# Mutating a nanobody against an Acuticoccus S4 domain protein

The target is an RNA-binding S4 domain-containing protein from Acuticoccus.

Target sequence: MADDATGQRLDKWLCYARFAKTRTVAQALVEGGKVRVNRVKITQPSRTVRTDDVLTIRLPRDVRVVRVIGFSDRRVSPAETAALYVILSDDG

Starting nanobody, numbered sequentially along the chain: QVQLQESGGGLVQAGGSLRLSCVASGRTEGLKSMVWFRQAPGKERKFVAAILGDRTRYAESVKGRFTISRDNAKNTVHLQMNSLKPEDTAVYYCHSNDVARWISYWGKGTQVTVSS

Co-folded model of the target and the binder:
């Protein structure tokens, strides 16, 4: 699997973690200003994300906040996404 | 609905070992991964180790010293911590996602203190 020591491009990570169906959709999310890394809006799809980065991802119907804990070299199954991020949720 | 409980923390001298446990209870069917985090005083909570099935991952700072393992018969995950350093002093939390429900569960934490 991809080595977490080097991190991964934001667009790849979003696609492989199933926040976007394709790399192109992931790139559009990032370029459209829909993604923050550690509270900073990032519009560059090639920006490297690393373990413990917190992502805020604004999707058409929802906003997702996650902490990165892993990387994959391909798009994983829904169950396998549990190895890539931790869900950060508000108290009720 | 789901409860996570850590145990095994304590005070230990540098170079020593501790074994943490995290027991999951309740409706655990949707919990596929178990993750350890730690939070040192005045610092942000940081990733330590994760297990999904038989696959494991470790933070660079703990590779070779810590081992995560799972006992599915007891719904328990362990973190064996060897060659402990003062920098490992923190509250250790276990965590699991239920991705289908988009819910995150956290334990209350267990204190680990490593004296020099």
């Amino acid at each position: 699997m991809a080595d977490d020591a080097t991190g991964q491009r934001l667009d790849k990570w979003l696609c492989y973690a199933r926040f976007a169906k394709t790399r192109t959709v992931a790139q559009a999310l990032v370029e459209g200003g829909k993604v923050r890394v550690n509270r900073v809006k990032i519009t560059q799809p090639s920006r490297t994300v690393r373990t413990d980065d917190v992502l805020t991802i604004r999707l058409p119907r929802d906003v997702r906040v996650v902490r990165v804990i892993g990387f994959s070299d391909r798009r994983v199954s829904p169950a396998e996404t549990a190895a890539l991020y931790v869900i950060l949720s508000d108290d009720g | 609905q789901v409860q996570l409980q850590e145990s095994g923390g304590g005070l230990v001298q540098a170079g020593g070992s501790l074994r943490l446990s995290c027991v999951a209870s309740g409706r655990t069917e949707g919990l596929k991964s178990m993750v350890w985090f730690r939070q040192a005083p005045g610092k942000e909570r940081k990733f330590v180790a994760a297990i999904l099935g038989d696959r494991t991952r470790y933070a660079e700072s703990v590779k070779g010293r810590f081992t995560i393992s799972r006992d599915n018969a007891k719904n328990t995950v362990h973190l064996q911590m060897n060659s402990l350093k003062p920098e490992d002093t923190a509250v250790y939390y276990c965590h699991s996602n239920d991705v289908a429900r988009w819910i995150s569960y956290w334990g209350k934490g267990t204190q680990v203190t490593v004296s020099s």

All structures and binding effects here come from generating and evaluating computer models, rather than from measurement.

## Trial 1: W102A

Predicted affinity decreases sharply with W102A in the nanobody's CDR3. The tryptophan lies against target F19, R64, V66, Y85 and I87, whereas alanine only grazes I87 and S89. Uncovering this largely hydrophobic patch probably explains the loss.

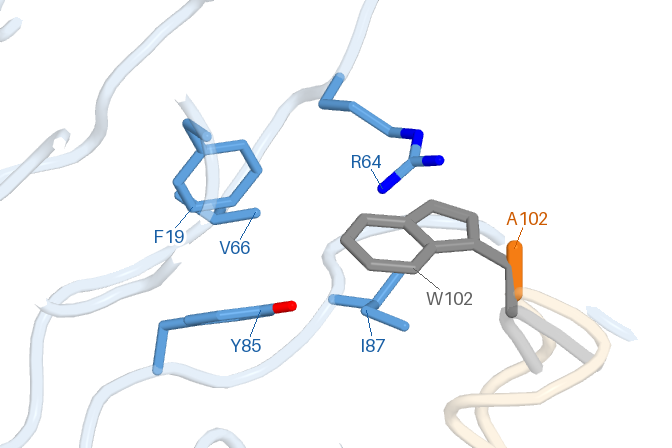
W102A beside target F19, R64, V66, Y85 and I87, with the old side chain gray, the new one orange and target residues blue. Dashes in these pictures mark polar contacts in a single prediction; some don't hold up in repeat predictions, and the text doesn't count them.

## Trial 2: W102Y

W102Y is predicted to diminish binding. Tyrosine keeps target R64 and I87 but loses F19, V66 and Y85, suggesting that its single ring only partly replaces tryptophan's broader indole.

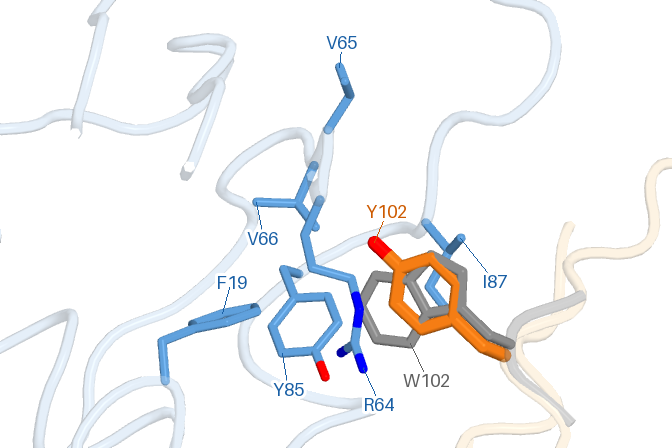
W102Y with target F19, R64, V66, Y85 and I87.

## Trial 3: K32V/W102Y

Computed binding goes down steeply with K32V/W102Y. The tyrosine again reaches only target R64 and I87, while CDR1 position 32 skims the target near A79 as either lysine or valine. Comparison with W102Y alone suggests that K32V adds a cost, which the contacts do not explain.

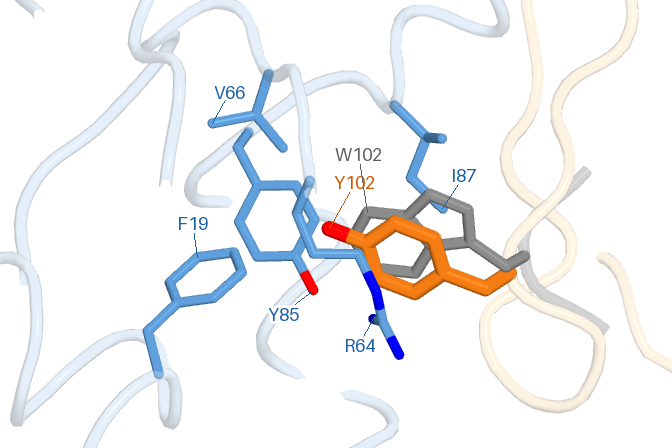
The W102Y mutation of this pair, near target F19, R64, V66, Y85 and I87.

## Trial 4: S33R/V99G

S33R/V99G is computed to be highly unfavorable. In the parent sequence, S33 in CDR1 hydrogen-bonds to the backbone of target A82, and V99 in CDR3 brushes the nearby surface. The variant cannot be placed reliably. Arginine may crowd the interface, or glycine may loosen the loop.

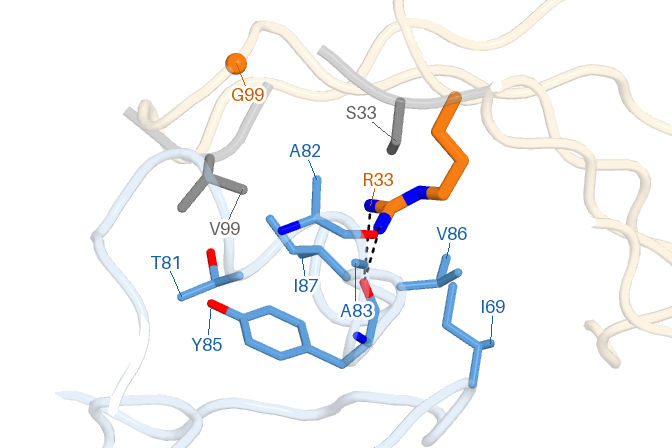
S33R/V99G amid target I69, T81, A82, A83, Y85, V86 and I87.

## Trial 5: W102L/S104V

Predicted affinity is much lower for W102L/S104V. CDR3 gives up both its indole and the serine that hydrogen-bonds to the backbone of target I87. Leucine is smaller than tryptophan and valine has no hydroxyl, so either could contribute, but the new binding geometry is uncertain.

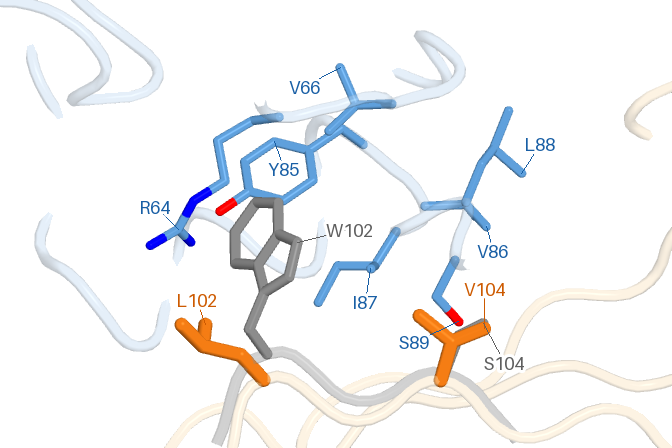
W102L/S104V laid onto the earlier pose, near target R64, V66, Y85 and I87.

## Trial 6: S33T/W102L

S33T/W102L is predicted to diminish binding greatly. Threonine adds a methyl group where serine meets target A82, and leucine offers less surface to the patch around target Y85. No dependable complex emerges. Earlier trials make the missing tryptophan a likely cause, and the starting nanobody remains the parent sequence.

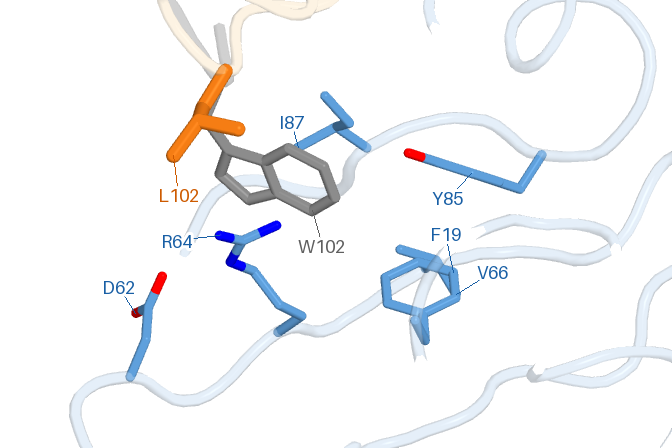
W102L alongside target F19, R64, V66, Y85 and I87.

## Trial 7: L52F

Predicted affinity increases with L52F in CDR2, which enters the parent sequence. Phenylalanine keeps leucine's contacts with E80 and A83 on the target helix and adds A79.

Elsewhere, binder K46 gains a salt bridge to target D52, and binder R57 gains a hydrogen bond to the backbone of target F71 and contact with A83. Binder S33 and V35 let go of target A82 and I69, respectively. The benefit may come from this wider adjustment as well as from the ring itself.

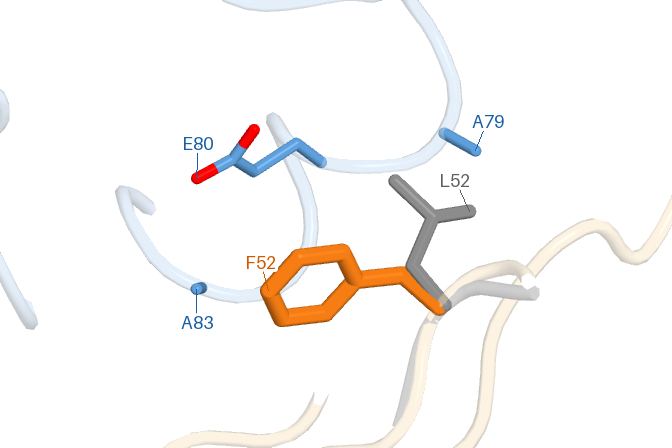
L52F with target A79, E80 and A83, the old binder laid onto the new pose.

## Trial 8: V35P/N97Q

V35P/N97Q is computed to be favorable, and both mutations are carried forward. In CDR1, valine rests on target A82, while proline only grazes I69 and V86. In CDR3, glutamine preserves asparagine's hydrogen bonds to the backbone of target Y85 and I87.

Framework F47 gains contact with target T51 and a backbone hydrogen bond to D52, while binder K46 trades its salt bridge for simple packing. The longer amide may fit the target strand better, but neither mutation is tested alone.

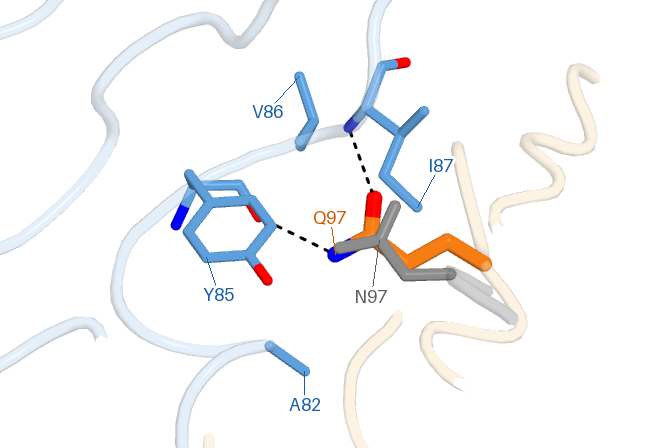
N97Q next to target A82, Y85, V86 and I87.

## Trial 9: S33A

Computed binding is essentially unchanged by S33A, so serine stays. Both side chains sit against target A82, which suggests that the hydroxyl contributes little in this parent sequence.

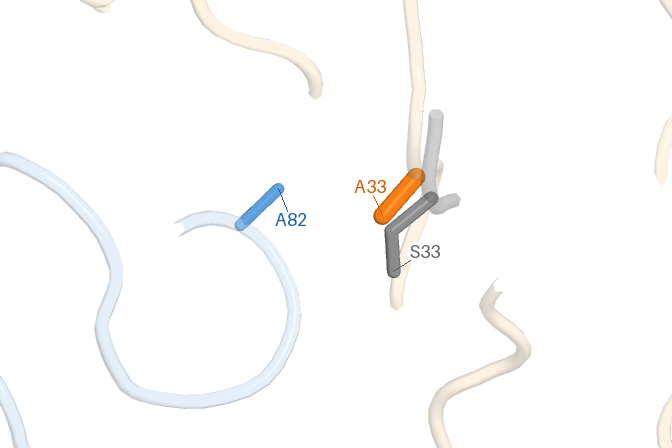
S33A beside target A82.

## Trial 10: S33Y/R57Y

With S33Y/R57Y, predicted affinity decreases substantially. R57 in CDR2 hydrogen-bonds to target T51 and the I69 backbone and lies along the I69–F71 loop, whereas tyrosine scarcely reaches I69 and A83. Binder Y33 meets target A79 as well as A82, and the nanobody shifts position. Lost hydrogen bonds and added bulk are both plausible causes.

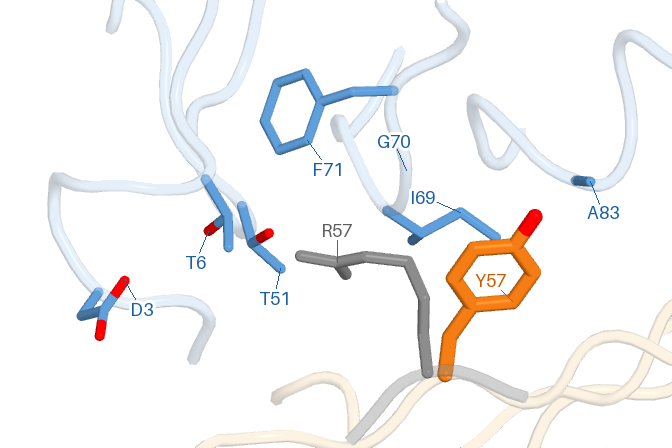
R57Y near target T51, I69, G70, F71 and A83.

## Trial 11: S33M/W102F

S33M/W102F makes computed binding go down sharply. Phenylalanine touches the same target residues as tryptophan, and methionine extends from target A82 to A83. Binder F47 and R57 lose contact with target T51 and G70, respectively. The smaller ring may fit less snugly, or methionine may displace its neighbors.

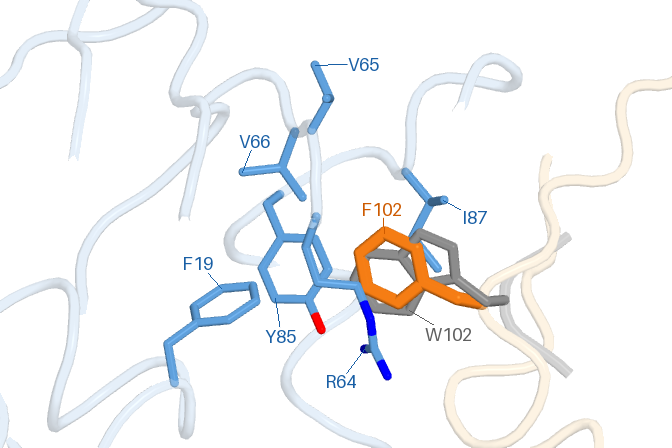
W102F among target F19, R64, V66, Y85 and I87.

## Trial 12: K32F/R57M

Predicted affinity is lower with K32F/R57M. Binder K32 leans on target A79, but phenylalanine finds no stable partner. Methionine touches target A83 and gives up arginine's hydrogen bonds and loop contacts. Although binder R55 gains a hydrogen bond to the backbone of target F71, it apparently cannot offset these losses.

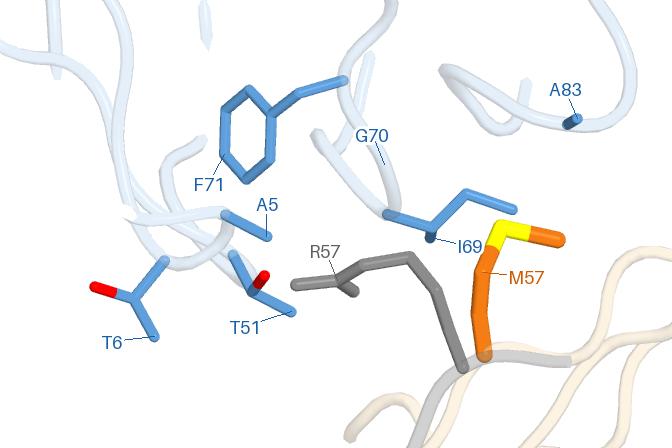
R57M with target T51, I69, G70, F71 and A83.

## Trial 13: D98G

D98G in CDR3 is computed to be strongly unfavorable. The aspartate makes only glancing contact with target I87, so direct contacts do not account for the result. The variant has no reliable bound arrangement, perhaps because flexible glycine destabilizes the loop that presents binder Q97 and W102.

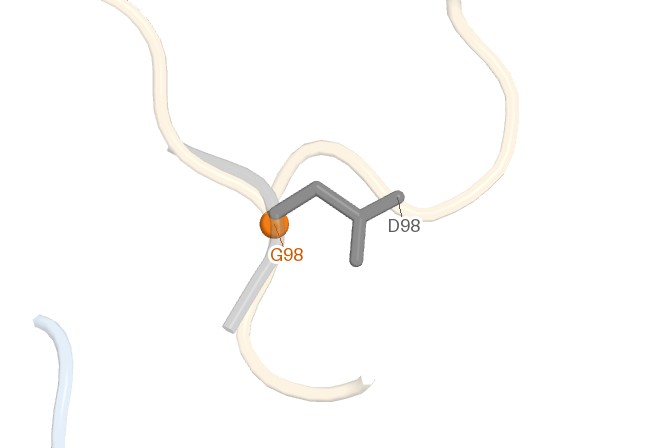
D98G, with no target residue close enough to be drawn.

## Trial 14: R55K

Predicted affinity holds roughly steady with R55K in CDR2, and the mutation is not kept. Arginine only brushes target E80 in this parent sequence, and lysine has no lasting contact. The swap preserves the positive charge and seems to disturb little.

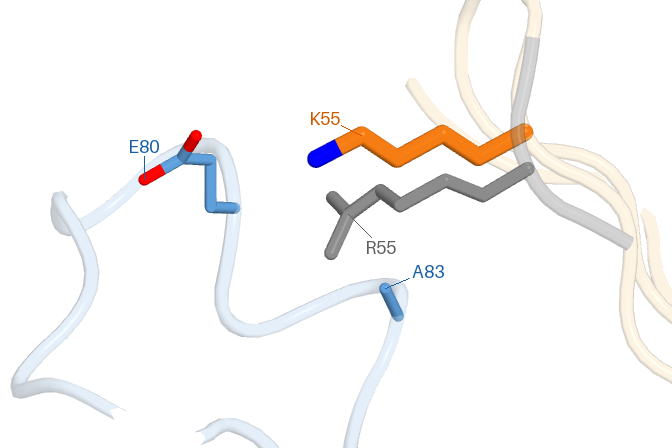
R55K near target E80 and A83.

## Trial 15: P35V/V99L

P35V/V99L is predicted to boost binding and becomes the parent sequence. Position 35 returns to valine, still at the fringe of target I69 and V86. Where binder V99 skims target T81, Y85 and I87, the longer leucine settles against A82, Y85 and I87. Fuller hydrophobic packing is a plausible reason, though removing the proline may also help.

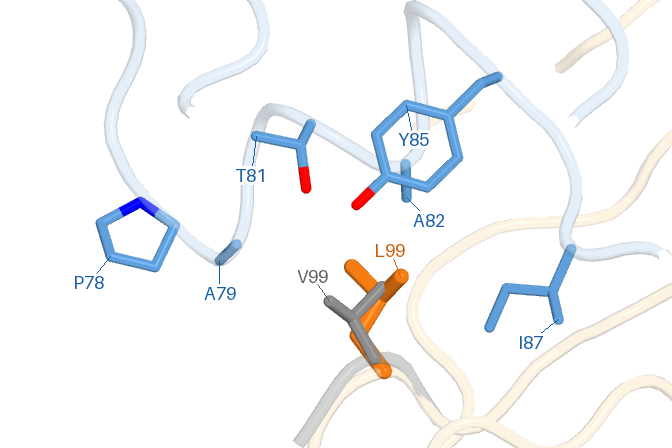
V99L amid target P78, A79, T81, A82, Y85 and I87.

## Trial 16: F52L

The reversion F52L leaves computed binding about the same, so phenylalanine is retained. Leucine maintains the contacts with target A82 and A83 and adds E80. The ring's earlier advantage therefore appears to depend on the surrounding sequence.

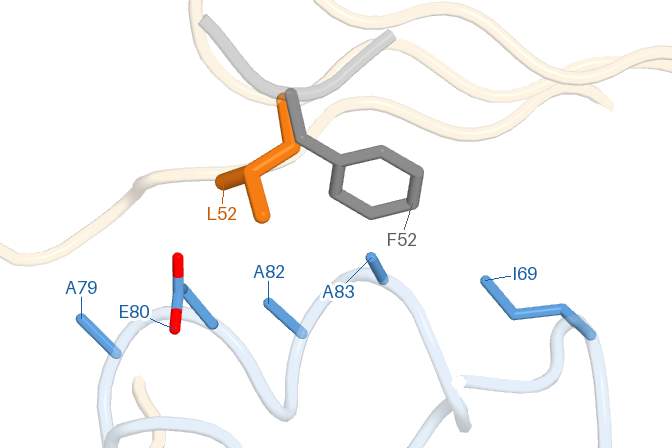
F52L beside target I69, A79, E80, A82 and A83.

## What the predictions favor

The best design comes from trial 15 and carries L52F/N97Q/V99L, with much higher predicted affinity than the starting nanobody.

Final sequence: QVQLQESGGGLVQAGGSLRLSCVASGRTEGLKSMVWFRQAPGKERKFVAAIFGDRTRYAESVKGRFTISRDNAKNTVHLQMNSLKPEDTAVYYCHSQDLARWISYWGKGTQVTVSS

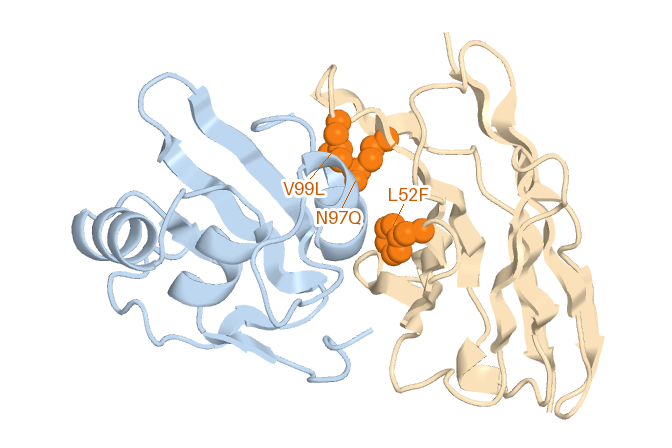
The final complex, with the target pale blue, the binder pale orange and side chains that differ from the start as orange spheres.

The predictions favor a CDR3 that covers the target's strands with nonpolar surface while hydrogen-bonding to their backbone. Binder W102 spans target F19, R64, V66, Y85 and I87, and polar Q97 and S104 supply the hydrogen bonds. Binder L99 adds hydrophobic packing, although it and Q97 each arrive with a second mutation.

In CDR2, the models prefer arginine at 57, which can donate hydrogen bonds to target T51 and I69, though its replacements appear only in pairs. Position 52 accepts phenylalanine or leucine against the target helix. Position 55 tolerates lysine, even though R55 forms a salt bridge with target E80 in the final model. In CDR1, a small serine or alanine at 33 suits target A82. Binder F37, R45, K46, F47 and H95 also contact the target but are never varied.

The predictions argue against shrinking binder W102 or placing glycine at 98. On the less direct evidence of paired mutations, they also discourage bulky residues at 33, glycine at 99, and replacing K32 or R57.